Target, cytochrome C biogenesis protein CcdA from an Opitutae bacterium (residues unprefixed): MMKRTNKTMVMVGWTTVSSKEDAVKIIEELVQMNLIACGQVSGPIESHYKWDDRVIKDTEWRVTLKYSQNKGPELIQEIMKLHPYEIPQWVSIKAESTEAYSNWVNQ

Starting antibody Fv (heavy H: and light L:, each numbered sequentially): VH: EVKLQESGPSLVKPSQTLSLTCSVTGDSRSFGWWSWIRQFPGNRLEYMGFVTRSGSTYYNPSLKSRISITRDTSKNQYYLDLNSVTTEDTAVYYCANYYNFYWGQGTTVTVSS VL: DIELTQSPATLSVTPGNSVSISCRASQSLLRSSGTSRMFWYQQKSHESPRLLIKYTSTLESGIPSRFSGSGSGTDFTLSINSVETEDLAVYFCQQEYNDDYTFGGGTKLEIK

Modelled complex:
Amino acid sequence: MMKRTNKTMVMVGWTTVSSKEDAVKIIEELVQMNLIACGQVSGPIESHYKWDDRVIKDTEWRVTLKYSQNKGPELIQEIMKLHPYEIPQWVSIKAESTEAYSNWVNQ
Amino acid sequence: EVKLQESGPSLVKPSQTLSLTCSVTGDSRSFGWWSWIRQFPGNRLEYMGFVTRSGSTYYNPSLKSRISITRDTSKNQYYLDLNSVTTEDTAVYYCANYYNFYWGQGTTVTVSS
Amino acid sequence: DIELTQSPATLSVTPGNSVSISCRASQSLLRSSGTSRMFWYQQKSHESPRLLIKYTSTLESGIPSRFSGSGSGTDFTLSINSVETEDLAVYFCQQEYNDDYTFGGGTKLEIK
């Protein structure tokens, strides 16, 4: 019996932006393109990182995306065109989910 | 609301460089990217290229050796330079934003000796 | 380059009747999203183009619901249900696929 692939798996991806308006606009466009099933805005968050040997603190908004693995390459291309940063964060994982939710995301 | 206005010379001689400016007023943090599009006599439209908010560019391969699109974010201006023009570059030139799909009014450029 | 062929080149229609404008791509525009990036613009005389439809079938905000878009693969359609006199214009399709951006040749809609 052949195992059904991706029936219980969804992709989760993250990026951050400097305004809530940009976060909402990115999600709205990606939904219209049918590249994501769900997008969530959270924040504000504090981002801490080194730049030129100094610790920088910025305020950002987190964008969390749920999407099908096969749409990943196209999704990343569009995020890079839409994103305001020259080097934007992009981090993703393949995550287990319930069958019903994964079917909805992957449809 | 974002408003786009093209400006530059209306007459350019063959072999010269056509230089146009797109001035953006309103919300300077507009989402999307900034394009140049031209319309030839007879209505045919040609997508010339764009620059993104992050500074990445795209150029139509048919123009790649002649075109440059640049920006000055401090002035909210976007620039088109088209080198070595011929009479076939006579067109109405538009700038446009590709998120809210606003187009400028267009500026007519005639290439003639 | 992906060529877009619009047909017909000219349409003449009585107000209240419906029309369809075809845009055929020289190759499939299907993407992993399942949604092709086909756009439809209206250009009235002496005006800039105005977006009607994006992503094949999504009606742009502020555009009357008598406009609709459909299609997939190589064949795309702009439909105008119950044409009004203000719809006199040239209509263009435009696609984006793998950094290729091309316009159709236009369809002139005349009102009788």

All structures and outcomes here are computed predictions, with no experimental confirmation.

## Variant 1

Q: H:F31 rests against K25, I26 and L82, H:Y99 meets E29, L:T58 grazes Q32, and L:E96 salt-bridges K81. Do H:F31N, H:Y99G, L:T58L and L:E96F damage binding?

A: They do; predicted binding suffers badly, with no reliable pose. Losing two aromatic contacts and a salt bridge together may be responsible.

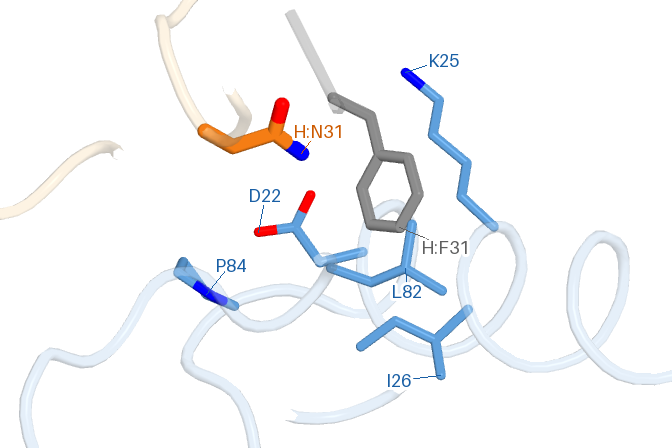
H:F31N overlaid on the earlier pose near K25, I26 and L82, with the old side chain gray, the new orange and target residues blue. These views use one predicted model apiece and draw its polar contacts as dashes; the text counts only contacts that most of the models share.

## Variant 2

Q: H:R29 grazes D22, H:R53 pairs with D22 and touches P84, H:F101 lacks steady contact, and L:R37 salt-bridges E74 and E78. Could H:R29V, H:R53N, H:F101R and L:R37Y weaken the interaction?

A: Yes, the predicted weakening is large. Yet H:N53 hydrogen-bonds to the H83 backbone and L:Y37 to E74, replacing salt bridges, so the contacts offer no clear explanation.

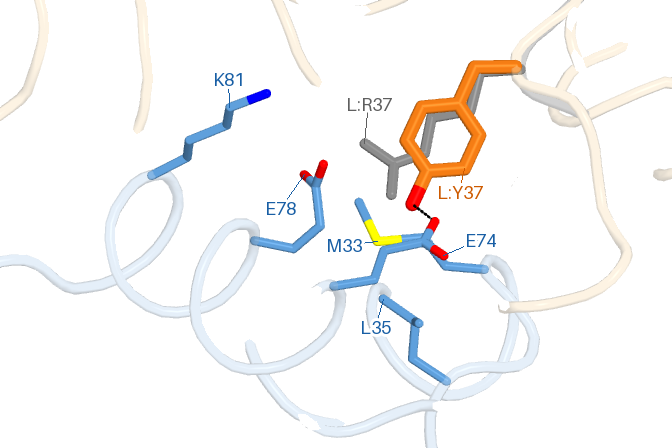
L:R37Y beside E74 and E78.

## Variant 3

Q: H:D27 lies near like-charged E21, L:T35 brushes M33 and N34, L:R37 pairs with E74 and E78, and L:Y55 hydrogen-bonds to E29 while covering Q32 and M33. What happens with H:D27E, L:T35I, L:R37K and L:Y55E?

A: Predicted binding falls steeply, and the pose is uncertain. L:E55 may be repelled by E29.

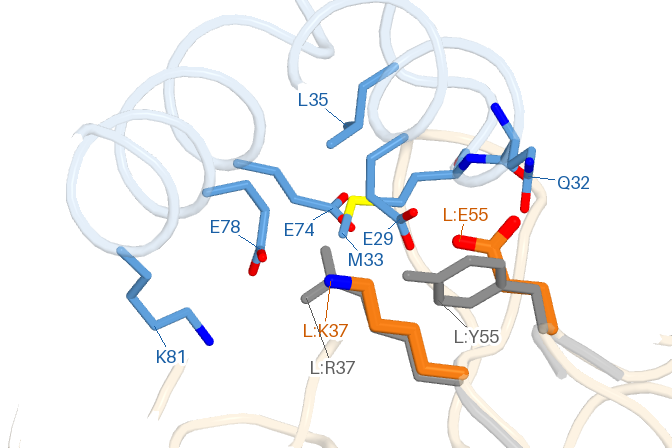
L:R37K and L:Y55E overlaid on the earlier pose near E29, M33 and E74.

## Variant 4

Q: H:S28 and H:F101 lack steady contacts, H:T52 grazes K81, and L:R37 bridges E74 and E78 near like-charged K81. Are H:S28Y, H:T52Q, H:F101Y and L:R37Y an improvement or a regression?

A: A predicted improvement, and this becomes the working design. L:Y37 hydrogen-bonds to E74 and lies against M33 and E78. Tyrosine may suit this partly hydrophobic patch while easing repulsion from K81, though variant 2 shows it guarantees nothing.

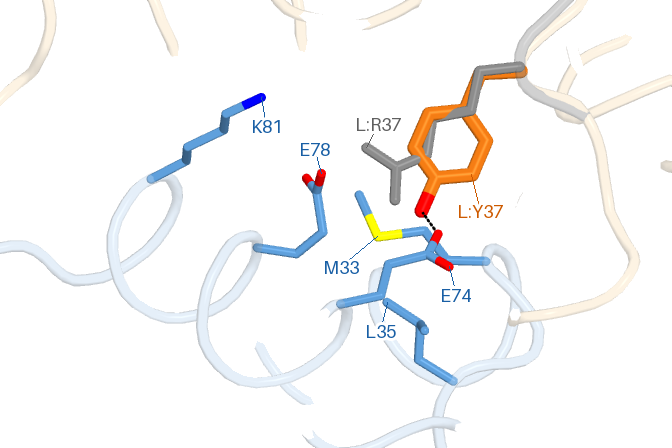
L:R37Y among M33, E74, E78 and K81.

## Variant 5

Q: H:Y28 has no steady partner, H:R53 pairs with D22, H:Y101 brushes E29, and L:S33 hydrogen-bonds to N34 and E74. Would H:Y28R, H:R53K, H:Y101Q and L:S33I make the complex more or less stable?

A: Less stable, as modelled. H:K53 lacks the D22 bridge, and L:I33 leans on K71 and E74 without serine's hydrogen bonds, a plausible cost.

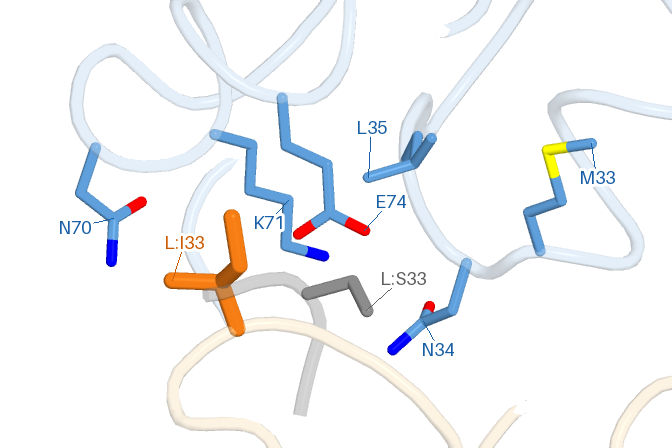
L:S33I near N34, K71 and E74.

## Variant 6

Q: L:Y37 and L:Y55 both touch M33 and hydrogen-bond to E74 and E29 respectively; L:Y101 grazes K81, and H:Y28 is unengaged. Do H:Y28G, L:Y37H, L:Y55T and L:Y101R damage binding?

A: They do; computed binding suffers greatly, and no dependable pose emerges. Smaller side chains probably cover M33 poorly.

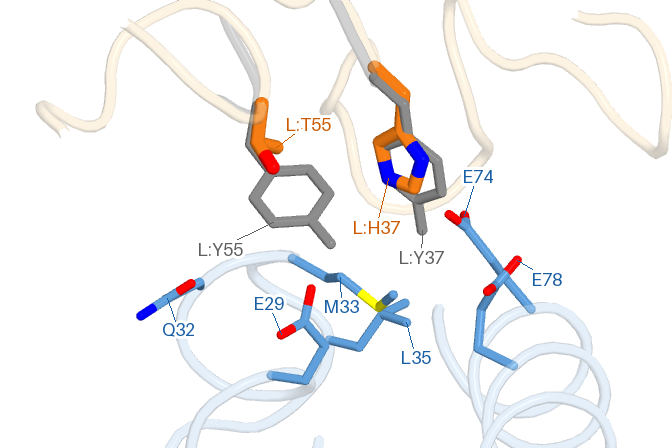
L:Y37H and L:Y55T overlaid on the earlier pose near E29, M33 and E74.

## Variant 7

Q: H:W33 and L:D99 hold K81, L:S32 hydrogen-bonds to E74, and H:Y28 lacks a partner. Could H:Y28D, H:W33F, L:S32Y and L:D99N weaken the interaction?

A: Yes, severely in the prediction, which cannot place the binder reliably. Tyrosine may crowd the serine's site, while neutral L:N99 cannot salt-bridge K81.

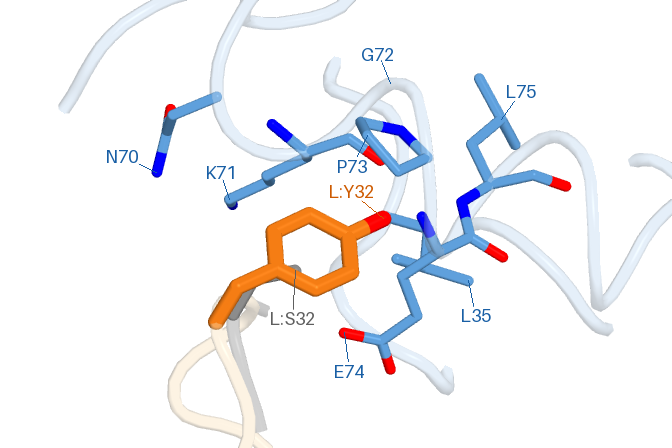
L:S32Y overlaid on the earlier pose near N70, K71 and E74.

## Variant 8

Q: H:Y28 is unengaged, H:S30 grazes D22, H:R53 salt-bridges D22, and L:E96 pairs with K81. What happens with H:Y28S, H:S30T, H:R53K and L:E96D?

A: Predicted binding stays put, and the working design is unchanged. Both salt bridges disappear, while H:Y98 takes over contacts with E29 and L82 from H:Y99. Either those bridges matter little or the repacking compensates.

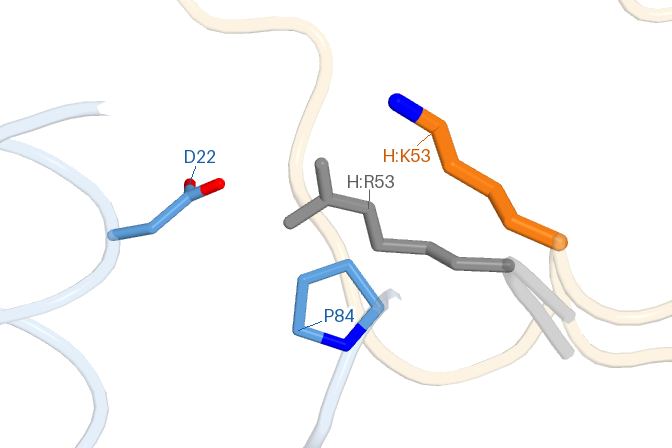
H:R53K beside D22 and P84.

## Variant 9

Q: H:S30 brushes D22, H:R53 contacts D22 and P84, and L:S32 and L:Y37 hydrogen-bond to E74. Are H:S30R, H:R53H, L:S32N and L:Y37W an improvement or a regression?

A: A predicted regression. H:H53 disengages, and although L:W37 still meets M33 and E78, neither it nor L:N32 bonds to E74. That carboxylate appears to prefer hydroxyl partners.

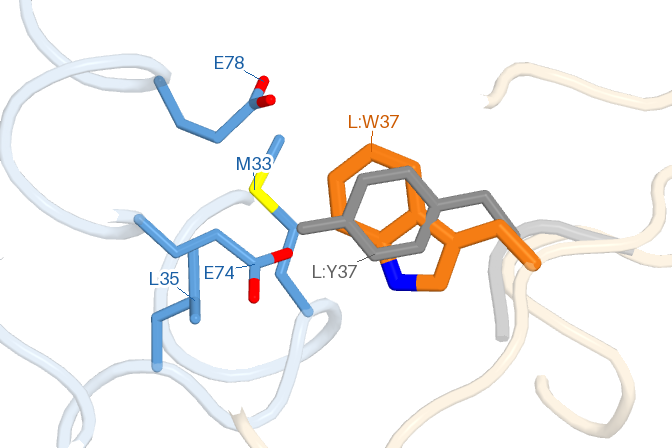
L:Y37W near M33, E74 and E78.

## Variant 10

Q: L:S33 hydrogen-bonds to N34 and E74, L:K54 to Q32, and L:Y55 to E29; H:Y28 makes no steady contact. Would H:Y28Q, L:S33Y, L:K54L and L:Y55L make the complex more or less stable?

A: Much less stable by prediction, with no trustworthy pose. Leucine side chains cannot hydrogen-bond, and L:Y33 may be too bulky.

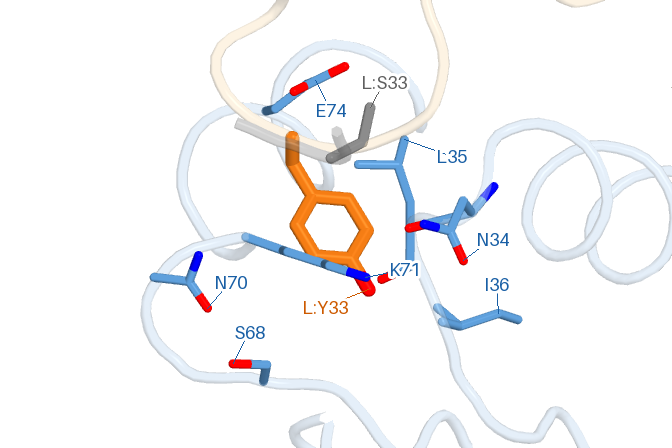
L:S33Y overlaid on the earlier pose near N34, L35 and E74.

## Variant 11

Q: H:F31 rests on K25, H:R53 contacts D22 and P84, L:T58 grazes Q32, and L:N98 is unengaged. Do H:F31M, H:R53N, L:T58I and L:N98D damage binding?

A: They don't; predicted binding improves, and all four mutations enter the working design. H:M31 nestles among D22, K25, I26, L82 and P84, H:N53 and H:G32 bond to the H83 and L82 backbones respectively, and L:I58 meets Q32. Flexible methionine may fit better than a rigid ring, though its share is not isolated.

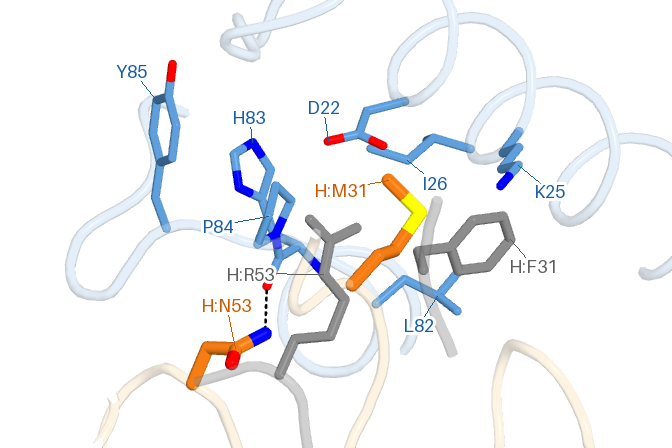
H:F31M and H:R53N near K25, I26, L82, H83 and P84.

## Variant 12

Q: H:G32 hydrogen-bonds to L82, L:S33 to N34 and E74, and L:Y55 to E29, while L:E96 pairs with K81. Could H:G32V, L:S33T, L:Y55W and L:E96S weaken the interaction?

A: Yes, a large loss is predicted. L:T33 and L:W55 still touch the target, but of those bonds only the one to N34 survives. Packing seemingly cannot replace well-placed polar contacts.

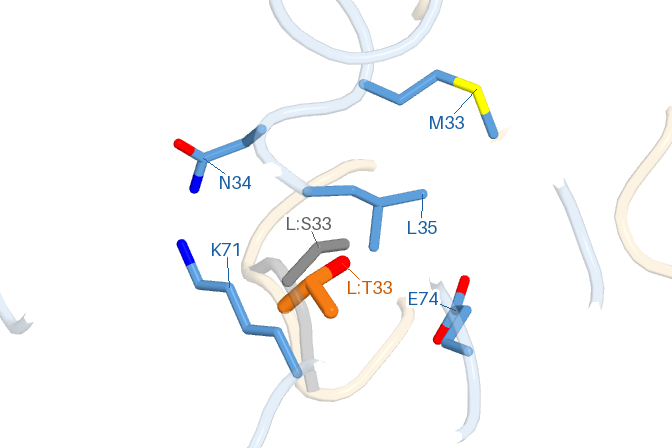
L:S33T beside N34, L35 and E74.

## Variant 13

Q: H:W33 lies against K81, L:S32 and L:S33 hydrogen-bond to E74, and L:Y55 to E29. What happens with H:W33N, L:S32D, L:S33G and L:Y55H?

A: Expected binding drops sharply. H:N33 gains a backbone bond to K81, but those E74 and E29 bonds vanish. The missing hydroxyls probably matter, and E74 may repel L:D32.

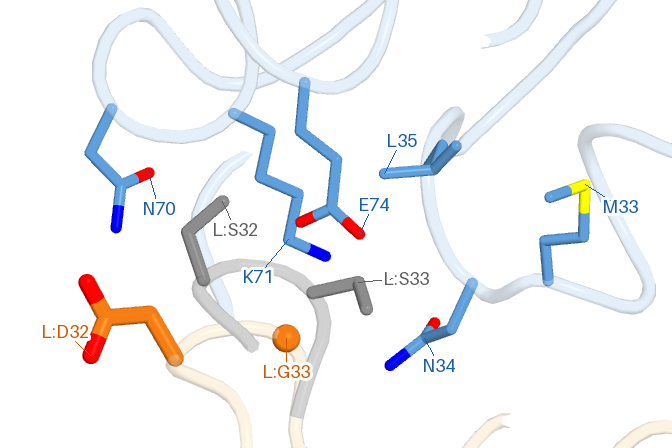
L:S33G and L:S32D near N34, N70 and E74.

## Variant 14

Q: H:S30 grazes P84, H:W33 rests on K81, L:L30 lacks steady contact, and L:E96 salt-bridges K81. Are H:S30R, H:W33P, L:L30I and L:E96D an improvement or a regression?

A: A predicted improvement, carried forward as the working design. H:P33 and L:D96 keep the K81 contacts, and H:F50 and H:Y99 join them. H:T73 bonds to E86, though L:R31 loses its salt bridges. Removing the bulky tryptophan may let neighbours close around K81.

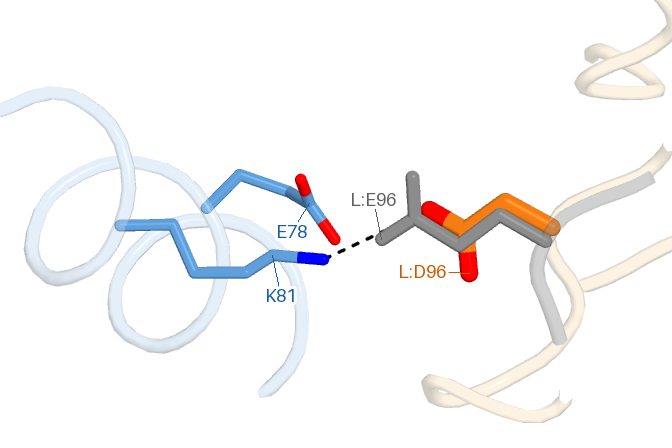
L:E96D beside E78 and K81.

## Variant 15

Q: H:G32 and H:N53 bond to the L82 and H83 backbones, H:Q52 touches K81, and L:Y37 engages M33 and E74. Would H:G32D, H:Q52Y, H:N53K and L:Y37H make the complex more or less stable?

A: Far less stable, as computed, and the pose is unresolved. Larger residues may obstruct the backbone bonds, and histidine may fall short of E74.

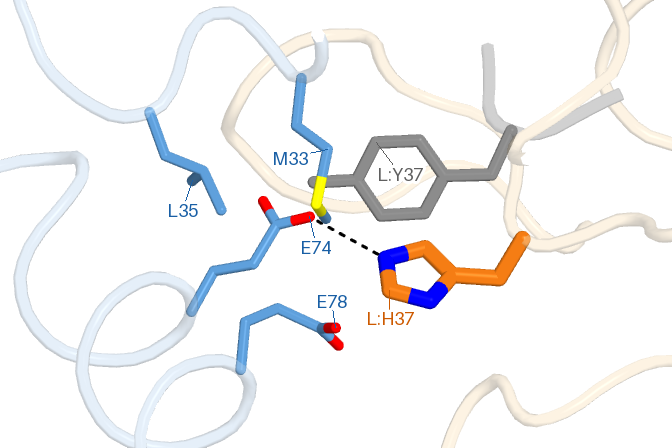
L:Y37H overlaid on the earlier pose near M33 and E74.

## Variant 16

Q: H:R29 is unengaged, H:M31 contacts D22, K25, I26 and L82, L:K54 hydrogen-bonds to Q32, and L:Y101 to K81. Do H:R29F, H:M31P, L:K54V and L:Y101V damage binding?

A: They do; modelled binding suffers heavily. H:F29 reaches S18, but H:P31 loses K25 and I26, and both valines forfeit hydrogen bonds. These losses probably outweigh the gains.

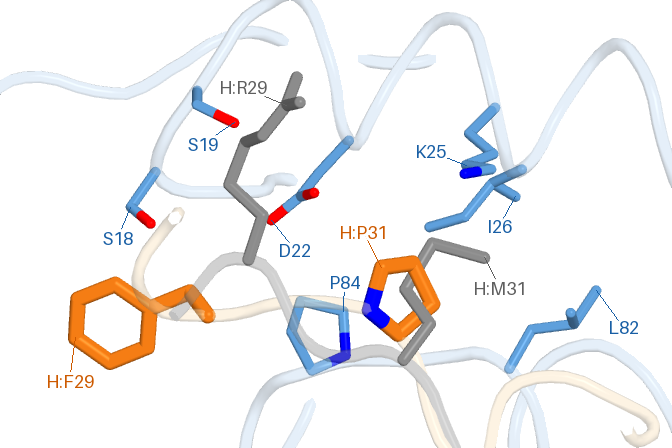
H:M31P and H:R29F near S18, D22, K25 and L82.

## Variant 17

Q: H:N100 lacks a steady partner, L:S32 and L:Y37 bond to E74, and L:D99 engages Q77 and K81. Could H:N100D, L:S32E, L:Y37N and L:D99L weaken the interaction?

A: Yes, the predicted loss is large. H:D100 salt-bridges K25, but the mutated light-chain residues lose their bonds, apparently too much for one new bridge to offset.

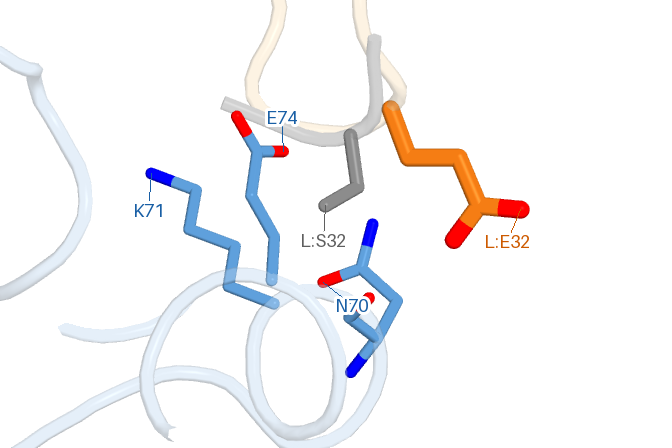
L:S32E near N70, K71 and E74.

## What the predictions favor

Variant 14 is the best overall, combining the mutations of variants 4, 11 and 14, with a confidently modelled interface and far better predicted binding than the start: VH: EVKLQESGPSLVKPSQTLSLTCSVTGDYRRMGPWSWIRQFPGNRLEYMGFVQNSGSTYYNPSLKSRISITRDTSKNQYYLDLNSVTTEDTAVYYCANYYNYYWGQGTTVTVSS VL: DIELTQSPATLSVTPGNSVSISCRASQSLIRSSGTSYMFWYQQKSHESPRLLIKYTSILESGIPSRFSGSGSGTDFTLSINSVETEDLAVYFCQQDYDDDYTFGGGTKLEIK

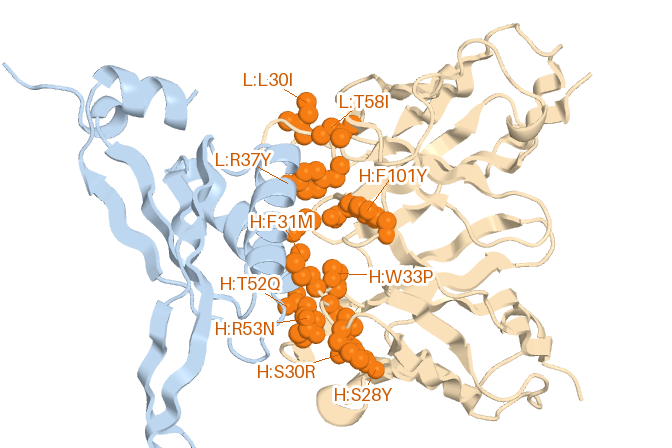
The final complex, target pale blue and binder pale orange, with side chains changed from the start as orange spheres.

Because mutations come in groups, preferences at single positions are inferences. On the light chain, the predictions favor hydroxyls around E74: small serines at L:32 and L:33, and tyrosine at L:37. L:Y55 covers M33 while bonding to E29, and L:K54 and L:I58 engage Q32.

On the heavy chain, they favor flexible, hydrophobic H:M31 against I26 and L82, with H:G32 and H:N53 bonding to target backbone. K81 appears to want packing from H:P33, H:F50, H:Q52 and H:Y99, plus acidic L:D96 and L:D99 and the L:Y101 hydroxyl for its charged tip.

The D22 salt bridge looks dispensable. The predictions disfavor bulky or acidic replacements for the two serines, any tested substitute for L:Y55, a side chain at H:32, and trading interface hydrogen bonds for hydrophobic contact alone.